User: Which surface of the E9imm peptide from Streptomyces does this nanobody cover?

Target: MRPMEMSRAEAAALVQRIMDADYASKDEVDGWLGRLDRALACPSGHVSGLIFWPPERELSADEVVGQALAYRPIPLGGRAESETR

Starting binder: EVQLVESGGGLVQPGGSLRLSCAASGFTSSILVMGWFRQAPGQEREFVALIRIKSGGTDYSDSAKGRFTISRDNAKNTVYLQMNSLKPEDTGVYFCAAAKRRYRLDKEEYYDYWGQGTQVTVSS

The two are predicted to dock like this:
């Protein structure tokens, strides 16, 4: 049995652990980042970018999750992002 | 403000061992990771090992794996690098480093604090 997704609070807690370097290895944190991208419906590497290469200032864990949940793909041909998929 | 002081360097024969120490002082509560880098003459500084303060998790460079061990004492103020089976290629200045920023940490550009370095020479 596997969880299908994580709650917003669970995602924020996992992001905070990444920010605190509270993981055992590179492989572990890479796995957590992949889980977050999938759970928050983001492209591969998006959550990692928000945590490690924020464009303006460092974000809190809650801000990272909030910005990840607000992600919108750029529409092709001017369509809204959800209409064609 | 964090200060890092390395000790334990010296001259050792090939196959020998050394234990480096790094004492951290000052405002250390924000440190996420401590690590070791080294620099041979004419070379760029290269990653050797790191330890994550909260988890105790470690990572090593390929050249260090199996020969070097990074560890931390229970007081959390001193980090060690046990170096075994030393080779002439291990000769260089060894630097302790500490990071408070949230980056992937096998690159020197992500460390905020640096020691003065301690010389390790592996030669007969």
């Amino acid at each position: 049995m596997r969880p299908m997704e994580m709650s917003r609070a669970e995602a924020a807690a996992l992001v905070q652990r990444i920010m605190d370097a509270d993981y055992a290895s590179k492989d572990e944190v890479d796995g957590w980042l992949g889980r977050l991208d999938r759970a928050l419906a983001c492209p591969s590497g998006h959550v990692s970018g928000l945590i490690f290469w924020p464009p303006e200032r460092e974000l809190s864990a809650d801000e990272v999750v909030g910005q990840a949940l607000a992600y919108r793909p750029i529409p092709l041909g001017g369509r809204a992002e959800s209409e064609t998929r | 403000e964090v200060q890092l002081v390395e000790s334990g360097g010296g001259l050792v024969q090939p196959g020998g061992s050394l234990r480096l120490s790094c004492a951290a002082s000052g405002f250390t509560s924000s440190i996420l990771v401590m690590g070791w880098f080294r620099q041979a003459p004419g070379q760029e500084r290269e990653f050797v090992a790191l330890i994550r303060i909260k988890s105790g998790g470690t990572d090593y460079s390929d050249s260090a794996k199996g020969r070097f061990t990074i560890s931390r004492d229970n007081a959390k103020n001193t980090v060690y690098l046990q170096m075994n089976s030393l080779k002439p290629e291990d000769t260089g200045v060894y630097f302790c480093a500490a990071a408070k920023r949230r980056y992937r940490l096998d690159k020197e550009e992500y460390y905020d604090y640096w020691g003065q370095g301690t010389q390790v020479t592996v030669s007969s």

Model: It covers a patch of helices and loops, including the target's stretch from Met19 to Lys26, along with Asp30, Phe52 and Glu58. Every structure here is generated by a model, and every effect on binding is predicted by scoring those structures, so nothing is measured. Numbering is sequential along each chain and follows no antibody scheme. Each mutant is built on, and compared with, the working design, meaning the best so far.

User: What does p.Asp106Phe do?

Model: Binder Asp106, in CDR3, forms a salt bridge with target Lys26. The mutant ranks lower and is set aside. It has no reliable predicted pose, but losing the charge pair plausibly costs more than a ring can repay in this setting.

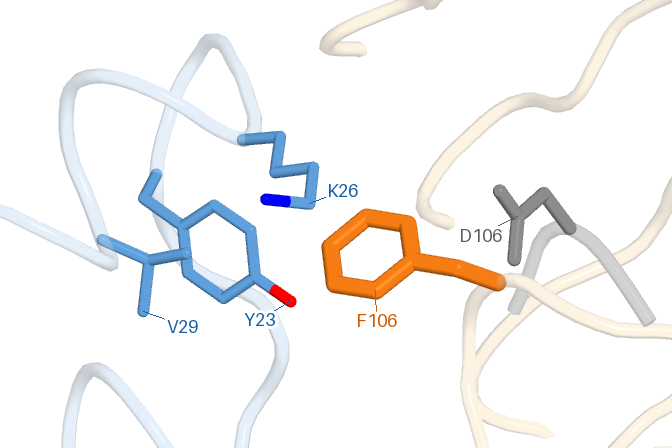
Binder p.Asp106Phe is shown near target Tyr23, Lys26 and Val29, with the old side chain gray, the new one orange and target residues blue. Each close-up shows one of several predicted models, with close polar atoms joined by dashes; some don't hold up in repeat predictions, and the text doesn't count them.

User: And p.Arg102Phe?

Model: Binder Arg102, in CDR3, lies against target Met19, Ile51, Phe52 and Glu58, forms a salt bridge with Glu58 and hydrogen-bonds to the Leu59 backbone. The mutant is expected to be a weaker binder. Its contacts are uncertain, though phenylalanine can supply neither polar interaction, which may explain the drop.

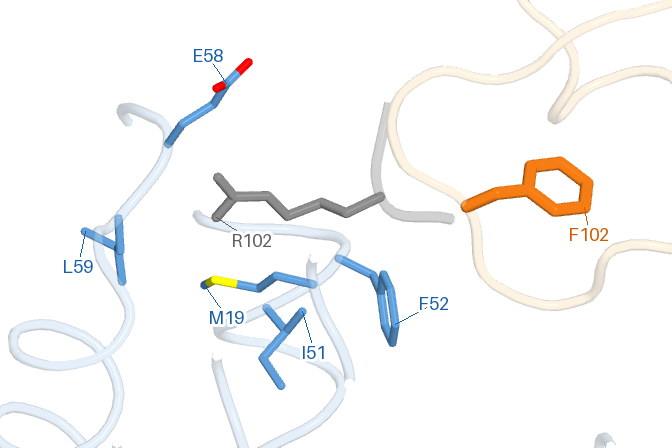
Binder p.Arg102Phe is shown with target Met19, Phe52 and Glu58.

User: What about p.Lys54His + p.Arg102Tyr?

Model: Binder Lys54, in CDR2, pairs with target Asp20 and rests against Asp22, while binder Arg102 makes the contacts just described. This mutant is less likely to bind, by the model, so the starting design stays. Removing positive charges that face acidic residues is a likely cause, but the two effects cannot be separated.

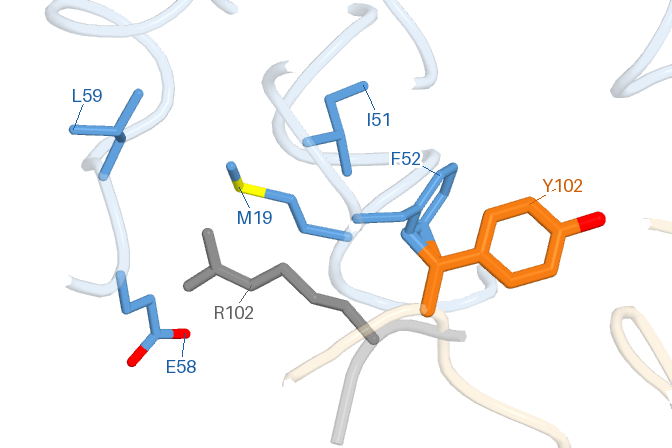
Binder p.Arg102Tyr is shown with target Met19, Phe52 and Glu58.

User: How does p.Arg52Tyr + p.Tyr110Glu fare?

Model: Binder Arg52, in CDR2, contacts target Tyr23 and Ser25 and hydrogen-bonds to the Ala24 backbone. Binder Tyr110, in CDR3, only grazes target Trp53. The mutant ranks higher and becomes the working design.

The new Tyr52 lies along target Tyr23, Ala24 and Ser25 and hydrogen-bonds to the Lys26 backbone, while binder Glu110 makes no lasting contact. Binder Asp59 also gains a bond to that backbone, and binder Leu32 and Arg101 now reach target Ala21 and Met19, respectively. Binder Ser55 leaves target Asp22, and binder Arg102 loses target Met19 and its salt bridge to Glu58. The ring may fit this stretch better than arginine, but neither substitution can be credited alone.

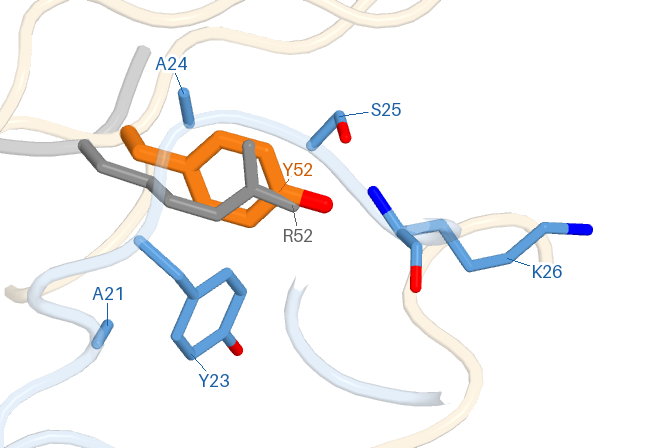
Binder p.Arg52Tyr is shown with target Tyr23, Ala24, Ser25 and Lys26.

User: What happens with p.Tyr52Trp?

Model: Binder Tyr52 covers target Tyr23 through Ser25 and bonds to the Lys26 backbone. The mutant ranks about the same, so tyrosine stays. Tryptophan covers the same residues, although binder positions 52 and 59 both lose their bonds to the target backbone. Aromatic packing may matter more than those bonds, or the larger ring may compensate for them.

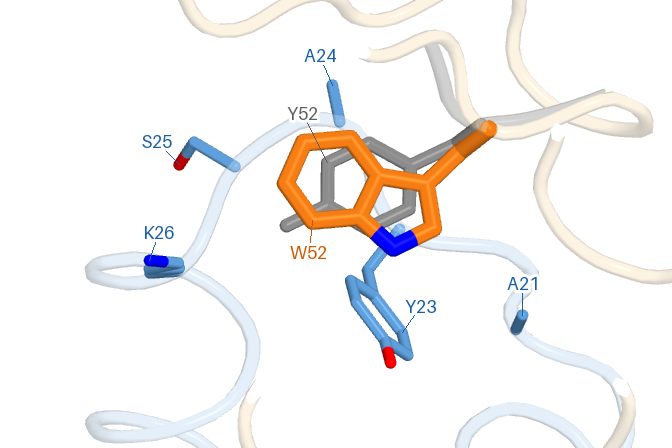
Binder p.Tyr52Trp is shown with target Tyr23, Ala24, Ser25 and Lys26.

User: And p.Tyr52Phe + p.Asp59Thr?

Model: Binder Tyr52 and Asp59, both in CDR2, each touch target Ser25 and bond to the Lys26 backbone. The mutant is far inferior by the score and cannot be placed reliably. Since tryptophan manages without the tyrosine hydroxyl, losing aspartate is the likelier cause, though this pair does not isolate it.

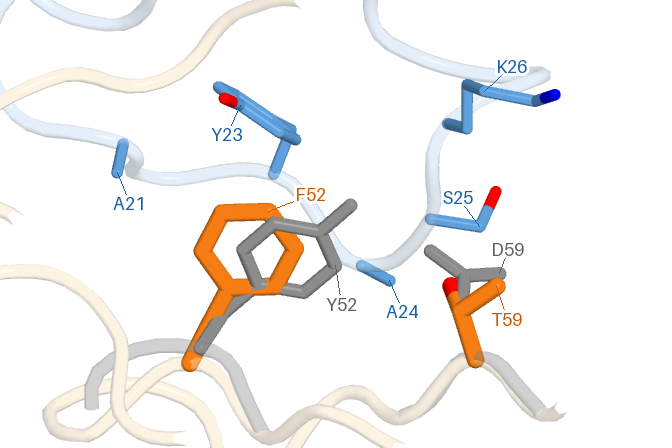
Binder p.Tyr52Phe + p.Asp59Thr is laid onto the earlier pose, near target Tyr23, Ser25 and Lys26.

User: What does p.Gly57Asn do?

Model: Binder Gly57, in CDR2, only brushes target Ala24. The mutant is expected to be a much weaker binder. So slight a contact does not explain this; perhaps the loop needs glycine's backbone freedom or lacks room for a side chain.

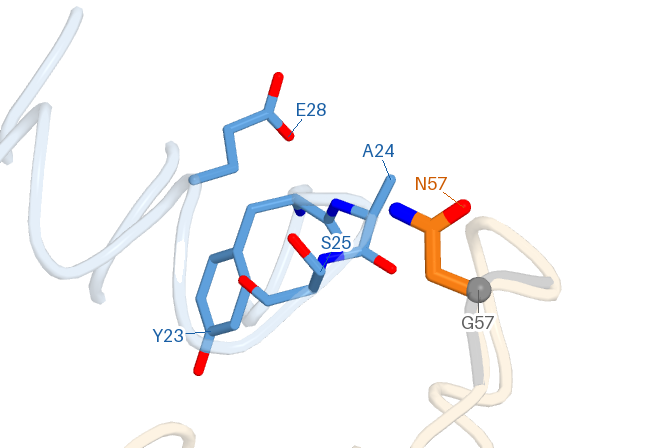
Binder p.Gly57Asn is laid onto the earlier pose, near target Tyr23, Ala24 and Ser25.

User: How about p.Tyr103Gly?

Model: Binder Tyr103, in CDR3, nestles against target Leu33, Phe52 and Trp53 and hydrogen-bonds to Asp30. The mutant ranks lower. Its pose is uncertain, but glycine presumably leaves that hydrophobic patch uncovered and loosens the loop.

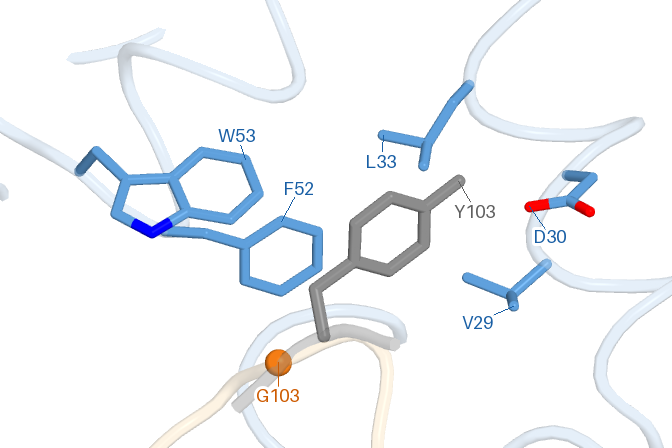
Binder p.Tyr103Gly is shown with target Asp30, Leu33, Phe52 and Trp53.

User: And p.Asp59Ile?

Model: Binder Asp59 touches target Ser25 and accepts a hydrogen bond from the Lys26 backbone. By the model, this mutant is far less likely to bind. The tryptophan mutant loses that bond harmlessly, so the trouble may instead be the missing charge, or a branched hydrophobic group in a polar spot.

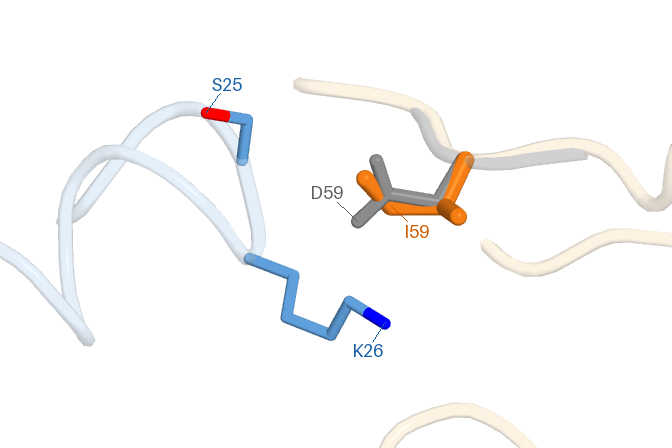
Binder p.Asp59Ile is laid onto the earlier pose, near target Ser25 and Lys26.

User: What comes of p.Arg101Tyr?

Model: In the working design, Arg101 of CDR3 leans on target Met19 and Phe52 and forms a salt bridge with Glu58. The mutant ranks far lower, with no dependable pose. A rigid, neutral ring probably cannot replace arginine's combination of reach and charge.

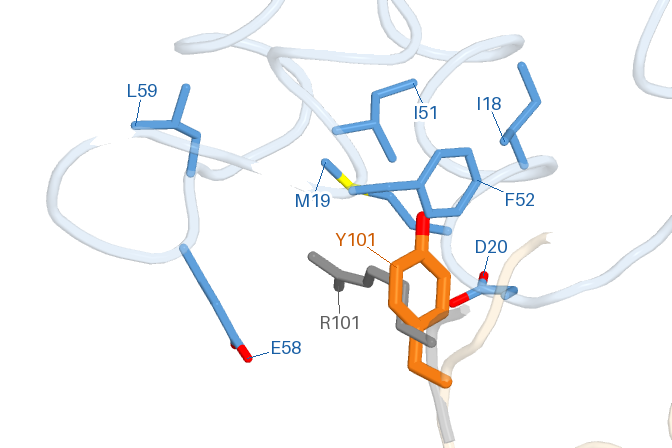
Binder p.Arg101Tyr is shown with target Met19, Phe52 and Glu58.

User: What about p.Thr58Val + p.Arg102Met?

Model: Binder Thr58, in CDR2, has only glancing contact with target Ala24, and binder Arg102 now merely skims target Tyr23 and Phe52. The mutant is expected to be a far weaker binder. These contacts do not account for it. Both substitutions remove polar groups that might support loop shape, and either could be responsible.

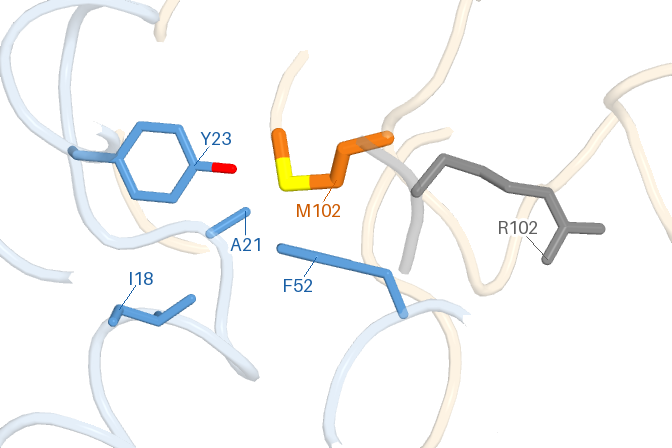
Binder p.Arg102Met is shown with target Tyr23 and Phe52.

User: And p.Arg101Ala + p.Tyr103Phe?

Model: Binder Arg101 meets target Met19, Phe52 and Glu58, while binder Tyr103 covers the hydrophobic patch and bonds to target Asp30. By the score, the mutant is far inferior. Alanine gives up arginine's length and charge, and phenylalanine lacks the hydroxyl, so either loss may contribute.

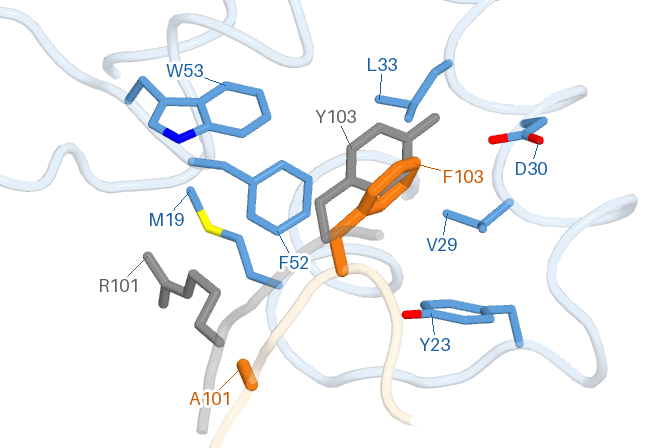
Binder p.Arg101Ala + p.Tyr103Phe is shown with target Met19, Asp30, Phe52 and Trp53.

User: How does p.Tyr52Lys + p.Tyr103Val fare?

Model: Binder Tyr52 lies along target Tyr23 through Ser25, and binder Tyr103 against target Leu33, Phe52 and Trp53. The mutant is much less likely to bind, by the model. No trustworthy pose emerges, but removing a ring from each loop probably erodes packing on both patches.

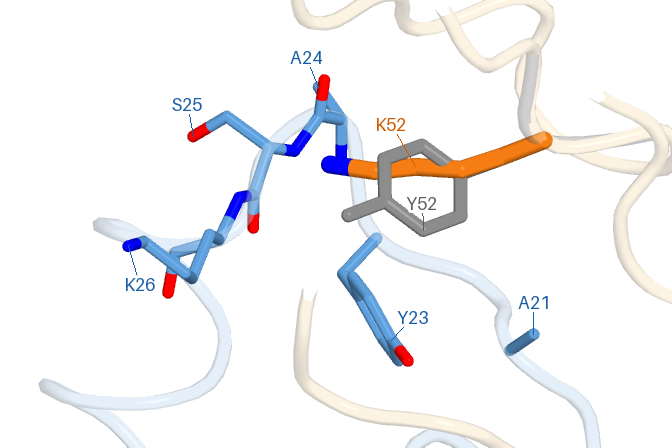
Binder p.Tyr52Lys is laid onto the earlier pose, near target Tyr23, Ala24 and Ser25.

User: What happens with p.Asp59Gly + p.Tyr103Phe?

Model: Binder Asp59 bonds to the backbone of target Lys26, and binder Tyr103 to target Asp30. The mutant ranks far lower. That fits a need for aspartate at binder position 59, but the cost of phenylalanine alone remains unknown.

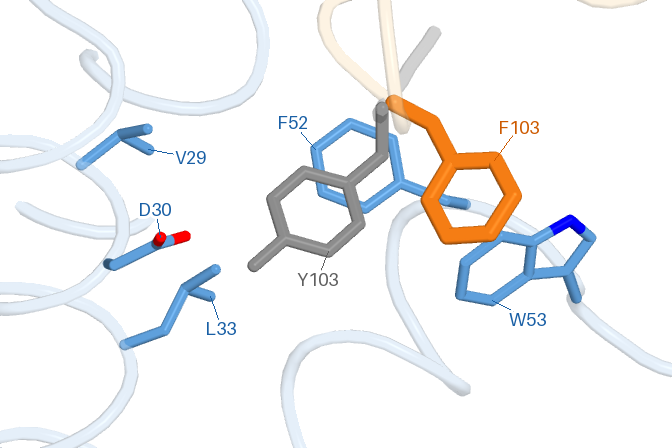
Binder p.Tyr103Phe is laid onto the earlier pose, near target Asp30, Phe52 and Trp53.

User: And p.Tyr52Ser?

Model: Binder Tyr52 spans target Tyr23 through Ser25 and reaches the Lys26 backbone. The mutant is expected to be a much weaker binder. Serine keeps a hydroxyl but is probably too small to cover this stretch as tyrosine and tryptophan do. The working design still carries only p.Arg52Tyr + p.Tyr110Glu.

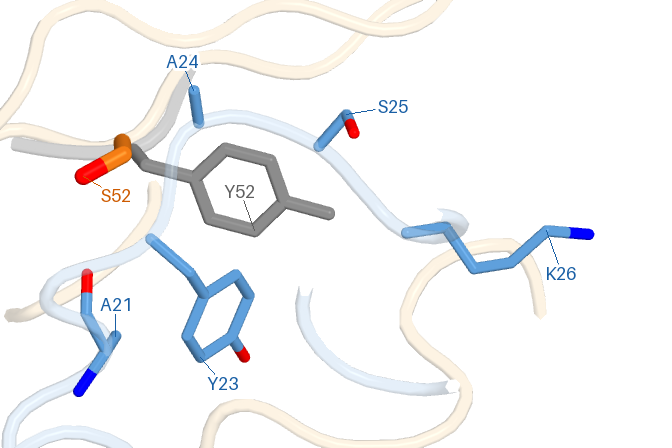
Binder p.Tyr52Ser is laid onto the earlier pose, near target Tyr23, Ala24 and Ser25.

User: What does p.Asp106Phe do in this working design?

Model: Binder Asp106 now hardly reaches target Lys26. The mutant is far superior by the score and becomes the working design. The new Phe106 rests against that lysine, and binder Arg101 gains a hydrogen bond to the backbone of target Met19. The same substitution ranks lower in the starting design, where it removes a salt bridge. Here there is no bridge to lose, and the ring probably benefits from lysine's long hydrocarbon stem.

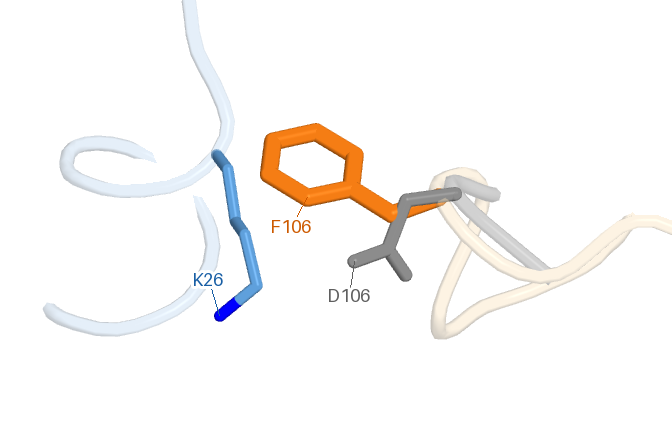
Binder p.Asp106Phe is shown with target Lys26.

User: How about p.Leu105Tyr?

Model: Binder Leu105, in CDR3, lightly touches target Tyr23. The mutant is more likely to bind, by the model, and is carried forward. The new Tyr105 only grazes target Ala21 and Tyr23. Binder Ser55 regains target Asp22, and binder Arg104 settles against target Lys26 despite their like charges. Binder Tyr52 loses its bond to that lysine's backbone, binder Asp59 its packing against the lysine, and binder Tyr103 its bond to target Asp30. These mixed changes do not clearly explain the gain.

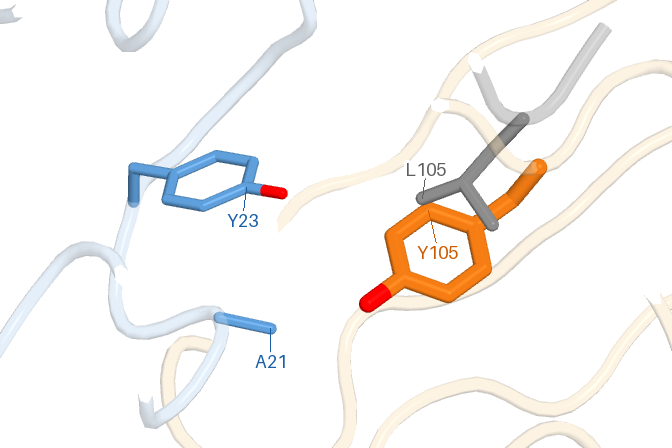
Binder p.Leu105Tyr is shown with target Ala21 and Tyr23.

User: Which design is best overall?

Model: The one carrying p.Arg52Tyr + p.Leu105Tyr + p.Asp106Phe + p.Tyr110Glu ranks far higher than the start, and its interface is predicted with confidence.

Final binder: EVQLVESGGGLVQPGGSLRLSCAASGFTSSILVMGWFRQAPGQEREFVALIYIKSGGTDYSDSAKGRFTISRDNAKNTVYLQMNSLKPEDTGVYFCAAAKRRYRYFKEEEYDYWGQGTQVTVSS

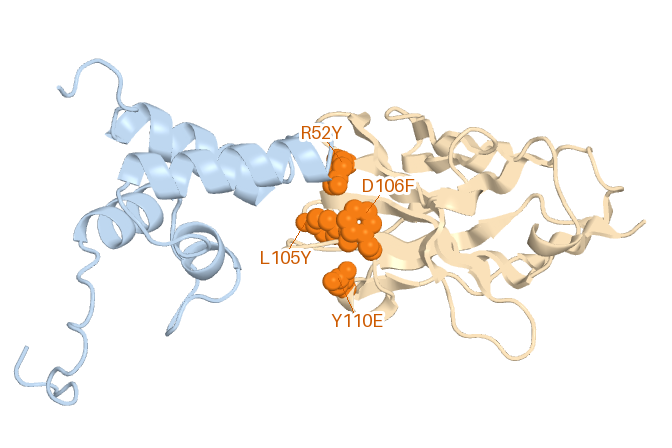
The whole final complex is shown with the target pale blue, the binder pale orange and side chains that differ from the start as orange spheres.

User: What does this target want from a binder?

Model: In CDR2, the predictions favor tyrosine or tryptophan at position 52, lying along target Tyr23 through Ser25, with glycine at binder position 57 and aspartate at 59. Binder Ser55, Thr58 and Asp59 hydrogen-bond to the target's backbone, while binder Lys54 pairs with target Asp20.

In CDR3, they favor Arg101 against target Met19 and Phe52, the binder's Tyr103 ring over target Phe52 and Trp53, and binder Arg104 opposite target Asp30. Tyrosine is preferred to leucine at binder position 105. Phenylalanine at 106 suits target Lys26, but only in the setting where the original salt bridge is already gone.

The predictions argue against shrinking the rings at binder positions 52 and 103, replacing Gly57 or Asp59, and trading the arginine that faces target Glu58 for a neutral ring.